The target is a methylated-DNA-[protein]-cysteine S-methyltransferase DNA binding domain-containing protein from Actinomycetes.

Target sequence: MELPDHADAVLSVVESIPPGRVMSYGAIADVVRAQGGVASARSVGTVMARYGGMVCWYRVVNSVGRTPLGHELRARALLAAEGVPFRGDRVDMRAAAWYPED

Starting minibinder: PNEYVFRLPGTKASIFVSKKGKPYARVTTDDGKKRRLDHKDDLFFLLGILEVHFNPNSPKVQEAKAIVEEILKSL

Modelled complex:
Amino acid sequence: MELPDHADAVLSVVESIPPGRVMSYGAIADVVRAQGGVASARSVGTVMARYGGMVCWYRVVNSVGRTPLGHELRARALLAAEGVPFRGDRVDMRAAAWYPED
Amino acid sequence: PNEYVFRLPGTKASIFVSKKGKPYARVTTDDGKKRRLDHKDDLFFLLGILEVHFNPNSPKVQEAKAIVEEILKSL
Repeated sequence: MELPDHADAVLSVVESIPPGRVMSYGAIADVVRAQGGVASARSVGTVMARYGGMVCWYRVVNSVGRTPLGHELRARALLAAEGVPFRGDRVDMRAAAWYPED
Repeated sequence: PNEYVFRLPGTKASIFVSKKGKPYARVTTDDGKKRRLDHKDDLFFLLGILEVHFNPNSPKVQEAKAIVEEILKSL
């Protein structure tokens, strides 16, 4: 299936997230823009809803560490298995947030 | 009606979208808990869900998307 260039850029960033780490929708958008693309937290969210099943979708969380809507327990189980720490029902973003251009 | 319910296939989650009074959206999560959707990222994802998993040409989906856009403007 041919992906729009925008979707491919977003999913490529998601595929780069190491096990045990997460990224927020906004952080993914920042990376796409830094690579010369066009993205926003909104467009990343839409891409993940449409195409997220093709990648490790559970590593994408909102900026306060909430796991993907509708799949919260599955995502939590997968992230916990990778060693991602949680504070209550949210990923500990201080510990687990990742950004490839450190 | 001013309330719409979307059962997510393959999950135990249901999403409610309402304009009764102040517009809101909420989800019953797969552990049975109810949570209001008050973060823009979650609402962006919901718009994608409505387009992918439901009939985007139906009045139900079109109205729900309009309510979600209204919620986003208020955040």

Every structure and outcome here comes from computational prediction, not from lab measurement.

The first step is G48A, and the predicted grip on the target is tighter than before. In the binder's first helix, Gly48 only grazes target Ala49, whereas the new methyl group rests against target Thr46. Alanine also favors a helix more than glycine does, which may help. Elsewhere, binder residues 9 to 11 gain contacts with target Gly70, His71 and Glu72. G48A joins the parent sequence.

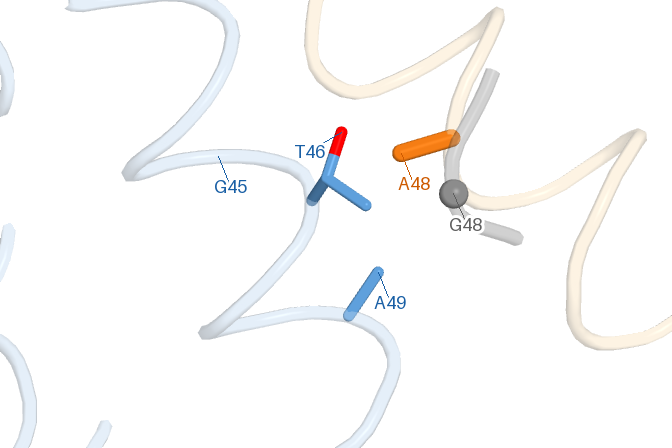
G48A beside target Gly45, Thr46 and Ala49, with the old side chain in gray, the new one in orange and target residues in blue. Dashes in these pictures mark polar contacts in a single prediction; a bond that most other predictions lack is treated as absent in the text.

With R35F, predicted affinity is severely compromised. Arg35, on the binder's fourth strand, lies against the like-charged target Arg66 but forms a salt bridge with target Glu72. Phenylalanine removes both the repulsion and the bridge, and the variant cannot be placed reliably. This charged patch probably suits a polar side chain better.

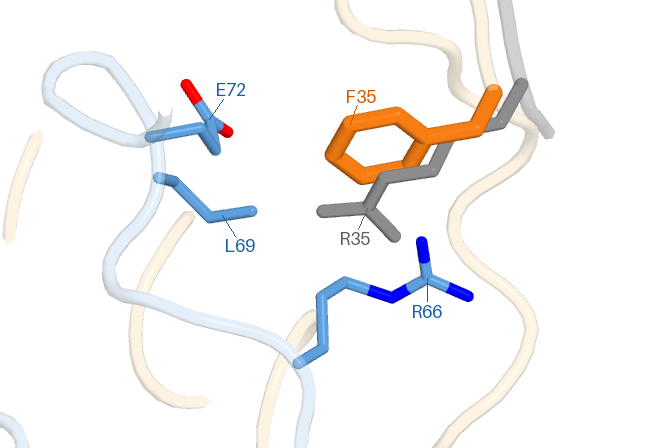
R35F with target Arg66, Leu69 and Glu72.

As long as F45Y is included, the binder is expected to outbind the parent sequence. Phe45, in the first helix, touches target Tyr25, Gly45, Met48, Ala49 and Leu69. Tyrosine keeps all but Tyr25, and binder Val52 gains contact with target Ala49. The hydroxyl shows no hydrogen bond, so the contacts don't clearly explain the gain. F45Y is kept.

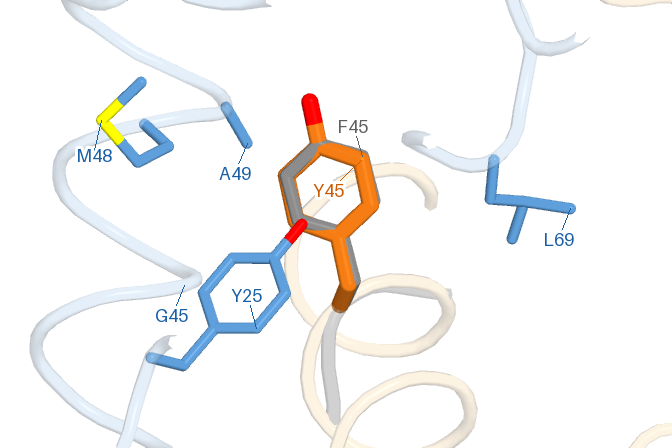
F45Y among target Tyr25, Gly45, Met48, Ala49 and Leu69.

Carrying G10D, the binder is predicted to bind much like the parent sequence. This loop glycine has no consistent contact in the parent sequence, and aspartate merely brushes target His71. Binder Thr11 gains a hydrogen bond to the backbone of target Gly70, with no evident net benefit. Gly10 stays.

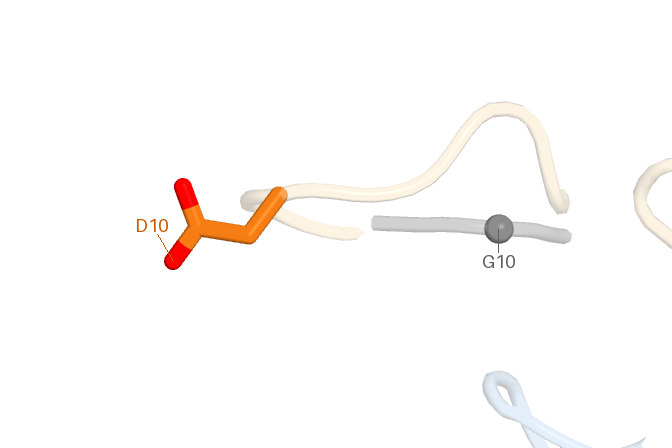
G10D, with the old binder laid onto the new pose and no target residue close enough to draw.

The V27Y variant's modelled grip is looser than before. Val27, on the third strand, sits against target Leu69. Tyrosine keeps that contact and hydrogen-bonds to target Glu72, while binder Arg35 gains a salt bridge with target Asp89. These additions don't account for the decline, though the ring may fit less comfortably than a compact valine. The mutation is dropped.

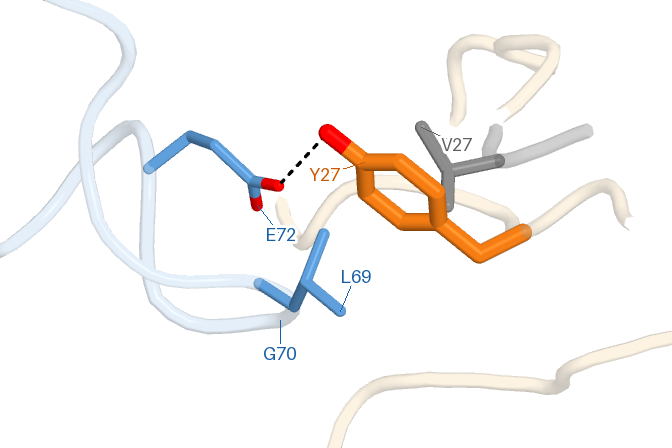
V27Y near target Leu69, Gly70 and Glu72.

For D41L, computed affinity falls sharply. Asp41, in the first helix, nestles against target Tyr25 and Asn62 and hydrogen-bonds to the backbone of target Ser63. Leucine is similar in size but cannot make that bond, and no dependable binding arrangement emerges. The site appears to need a hydrogen-bond acceptor, so Asp41 remains.

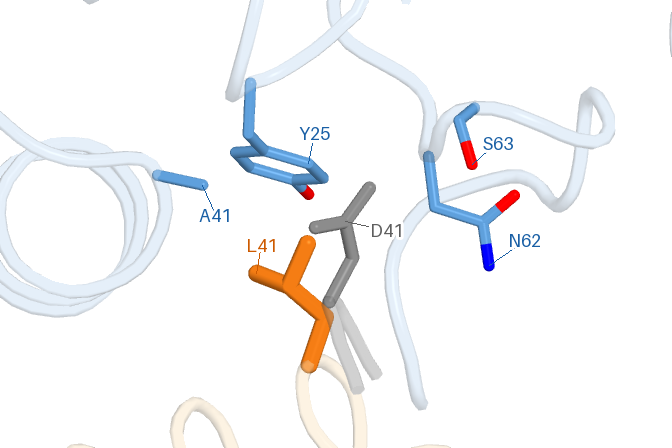
D41L with target Tyr25, Ala41, Asn62 and Ser63.

With D30N/A48P included, the binder is expected to underperform the parent sequence by a wide margin. Loop residue 30 goes from skimming target Leu73 to touching target Gly70, and Pro48 adds target Arg42 and Gly45 to alanine's Thr46 contact. However, binder Leu37 loses target Leu69, and binder His39 loses target Asn62 and Ser63. Proline may distort the helix, but the two mutations' effects can't be separated. Neither is kept.

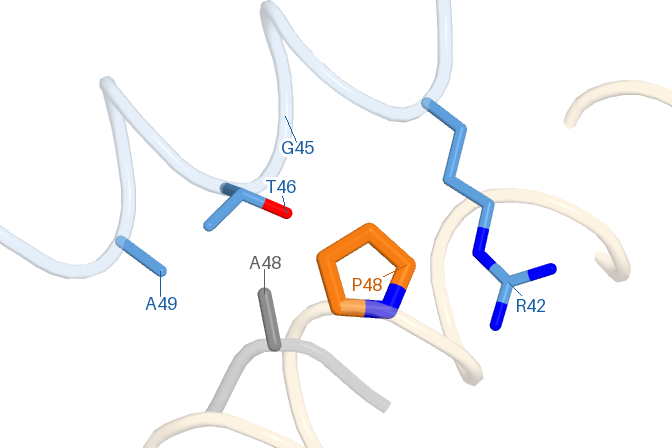
A48P beside target Arg42, Gly45, Thr46 and Ala49.

Carrying D31F/D42N, the binder is predicted to bind far worse than the parent sequence. Asp31, in a loop, touches target Leu73, and Asp42, in the first helix, hydrogen-bonds to target Asn62. The variant yields no trustworthy complex to compare. Two negative charges disappear together, and either mutation could be responsible, so both aspartates stay.

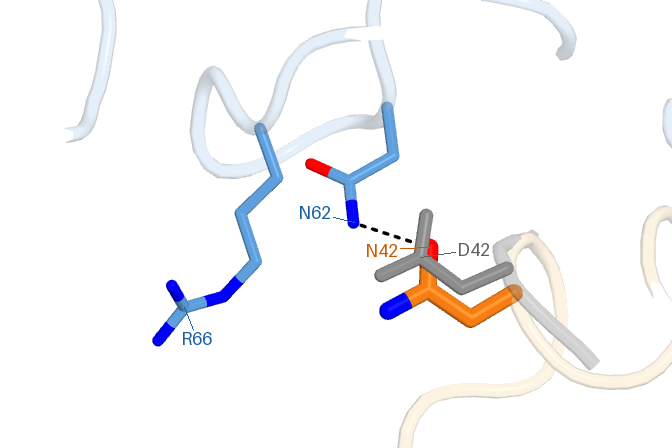
D42N near target Asn62 and Arg66.

H39N gives a tighter predicted grip. His39, in the loop before the first helix, touches target Asn62 and Val64 and hydrogen-bonds to target Ser63. Asparagine gives up Val64 but keeps the rest. A smaller polar group may make the same bond with less crowding. H39N enters the parent sequence.

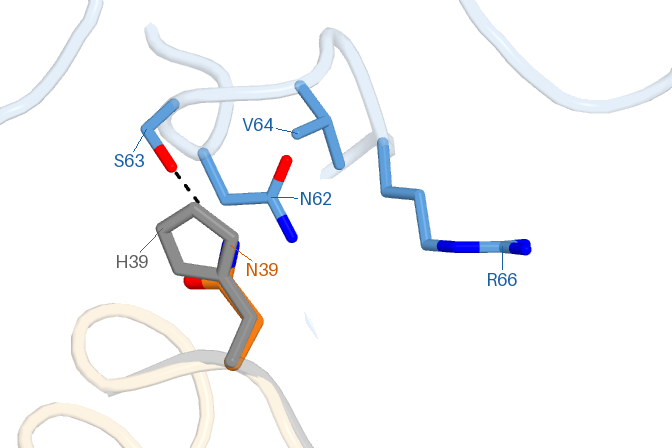
H39N with target Asn62, Ser63, Val64 and Arg66.

Modelled affinity for I49A is heavily compromised. Ile49, in the first helix, leans on target Leu69, while its replacement only just reaches target Ala49. Binder residues 8 to 10 also lose their hold on target Gly70 and His71, and binder Asp30 gains target Leu73 but approaches the like-charged target Glu72. Removing this hydrophobic bulk seems to shift the wider interface. Ile49 is retained.

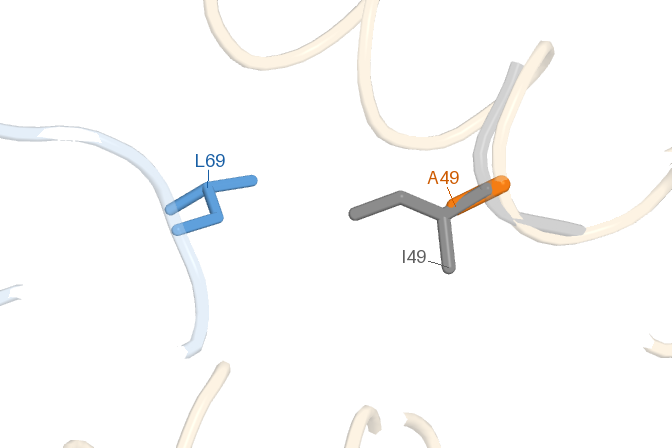
I49A beside target Leu69.

With T11S/D41E, the binder is expected to outbind the parent sequence. On the second strand, Ser11 keeps threonine's hydrogen bond to target Glu72 and turns a simple contact with target Gly70 into a hydrogen bond to its backbone. Glu41 keeps aspartate's interactions, adds contact with target Ala41 and Ser63, and reaches the backbone of target Gly26 for another hydrogen bond. The longer acid plausibly fits this site better, but neither mutation is tested alone. Both are carried forward.

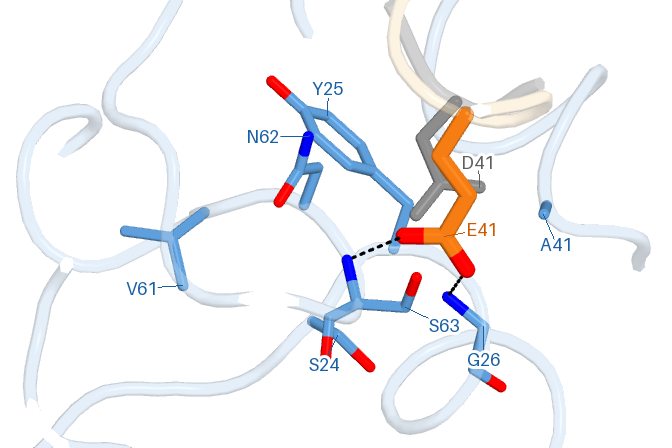
D41E among target Ser24, Tyr25, Gly26, Ala41, Asn62 and Ser63.

Carrying E41K/V52A, the binder is predicted to bind much worse than the parent sequence, and it finds no convincing placement. Lysine cannot accept the hydrogen bonds that Glu41 takes from the target backbone, and alanine shortens Val52, a helix residue lying against target Ala49 and Arg50. Losing the acceptor would fit the D41L result, although V52A may contribute. Both are discarded.

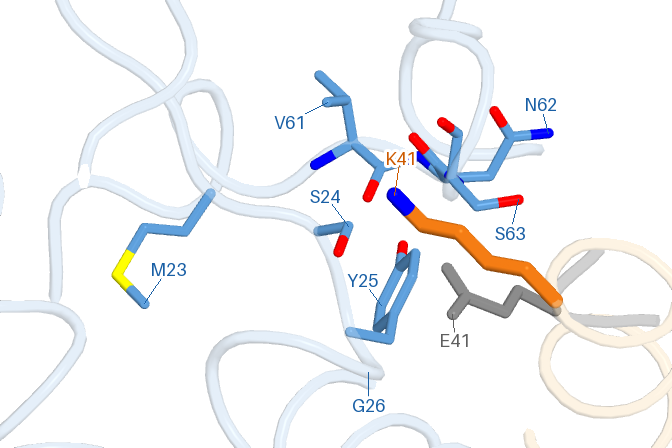
E41K, with the variant laid onto the earlier design's pose, near target Tyr25, Gly26, Asn62 and Ser63.

The E51R variant's predicted grip is essentially no tighter or looser than before. Glu51, in the first helix, has no lasting target contact in the parent sequence. Arginine hydrogen-bonds to target Thr46 but sits near the positive target Arg50, and binder Ile49 loses contact with target Leu69. These effects may cancel, and Glu51 stays.

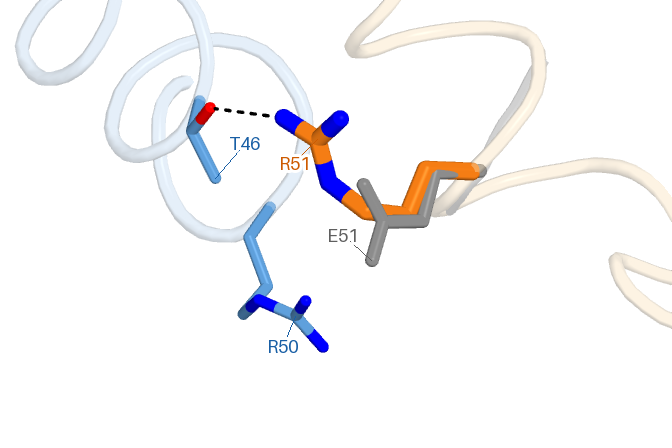
E51R with target Thr46 and Arg50.

For L47F, computed affinity is practically unaltered. Leucine and phenylalanine at this first-helix position both make only glancing contact with target Arg42, so the ring seems to find little extra surface. It is not adopted.

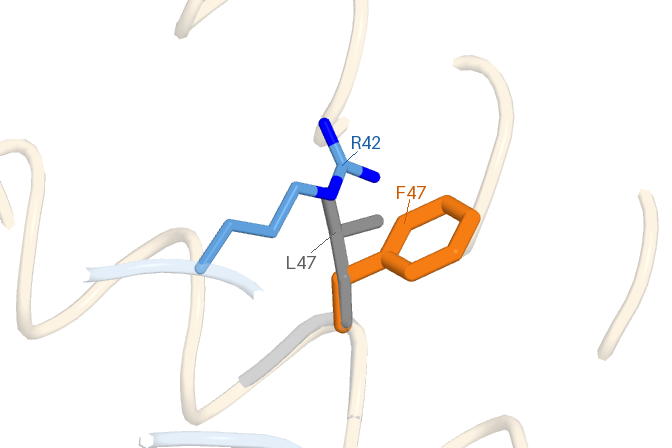
L47F near target Arg42.

With L47I, the binder is expected to track the parent sequence closely. Isoleucine likewise just skims target Arg42, suggesting that side-chain shape matters little here. Leu47 remains.

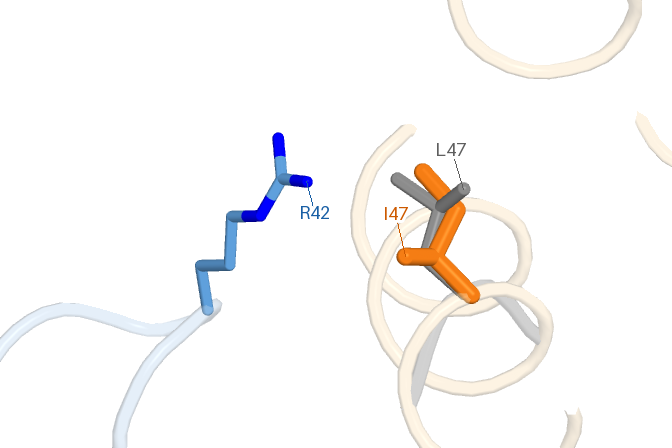
L47I near target Arg42.

Carrying L8E, the binder is predicted to bind worse than the parent sequence. Leu8, on the first strand, rests on target Gly70, whereas glutamate only brushes target Leu69, Gly70 and His71. Binder Pro9 and Gly10 lose their contacts with that loop, including a backbone hydrogen bond. Gains at binder Ala13, Ile15 and Arg35 apparently don't compensate. A nonpolar side chain probably seats this strand better, and Leu8 stays.

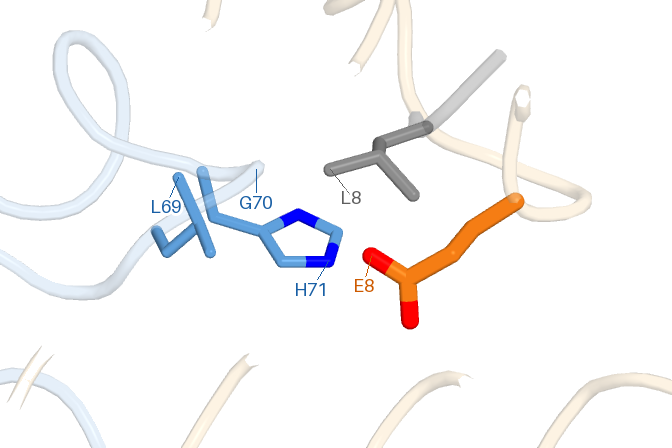
L8E beside target Leu69, Gly70 and His71.

D42Y makes the modelled grip far looser. Asp42 touches and hydrogen-bonds to target Asn62. Tyrosine loses that bond but extends to target Arg66 and Leu69, hydrogen-bonding to the backbone of target Thr67 and Leu69. Meanwhile, binder Glu41 loses contact with target Asn62, and binder Pro9 with target Gly70. Since the variant containing D42N also fares badly, the acid itself may matter. D42Y is not kept.

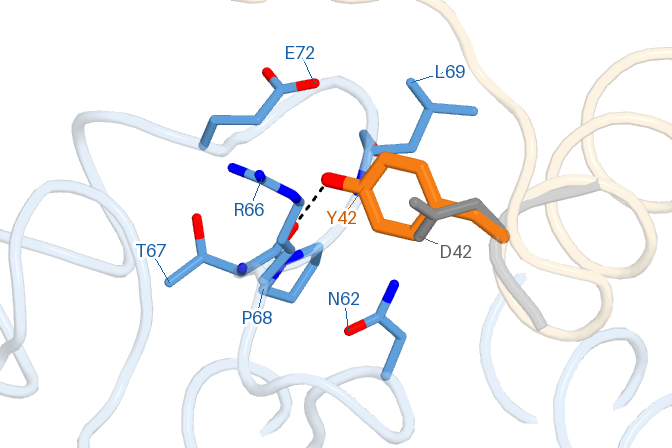
D42Y among target Asn62, Arg66, Thr67, Pro68, Leu69 and Glu72.

The best design overall carries T11S/H39N/D41E/F45Y/G48A. It is predicted to bind far better than the starting minibinder, with a confidently modelled interface.

Final sequence: PNEYVFRLPGSKASIFVSKKGKPYARVTTDDGKKRRLDNKEDLFYLLAILEVHFNPNSPKVQEAKAIVEEILKSL

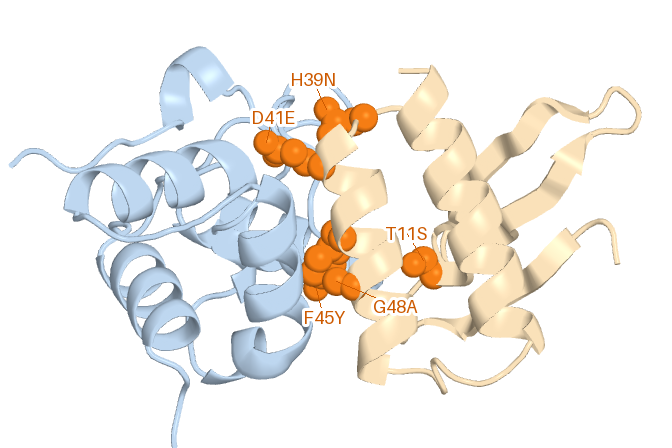
The final complex, with the target in pale blue, the binder in pale orange and side chains that differ from the start as orange spheres.

For this target, the predictions favor a polar cluster around target Asn62 and Ser63: a small amide at binder position 39, aspartate at 42, and an acid at 41, where glutamate also reaches the backbone of target Gly26. They favor covering target Leu69 with Val27, Tyr45 and Ile49, and setting Ala48 against target Thr46. Along target Gly70 to Glu72, the preferred combination is a nonpolar Leu8 and a small hydrogen-bonding residue at 11, with Arg35 retained near target Arg66. Positions 10, 47 and 51 tolerate the substitutions tried.

The predictions argue against aromatic rings at 27, 35 and 42, a hydrophobe at 41, an acid at 8, and shrinking 49. Lysine at 41 and proline at 48 are also suspect, though each appears only in a pair. Extra contacts from one side chain are not enough, especially when its neighbors lose theirs.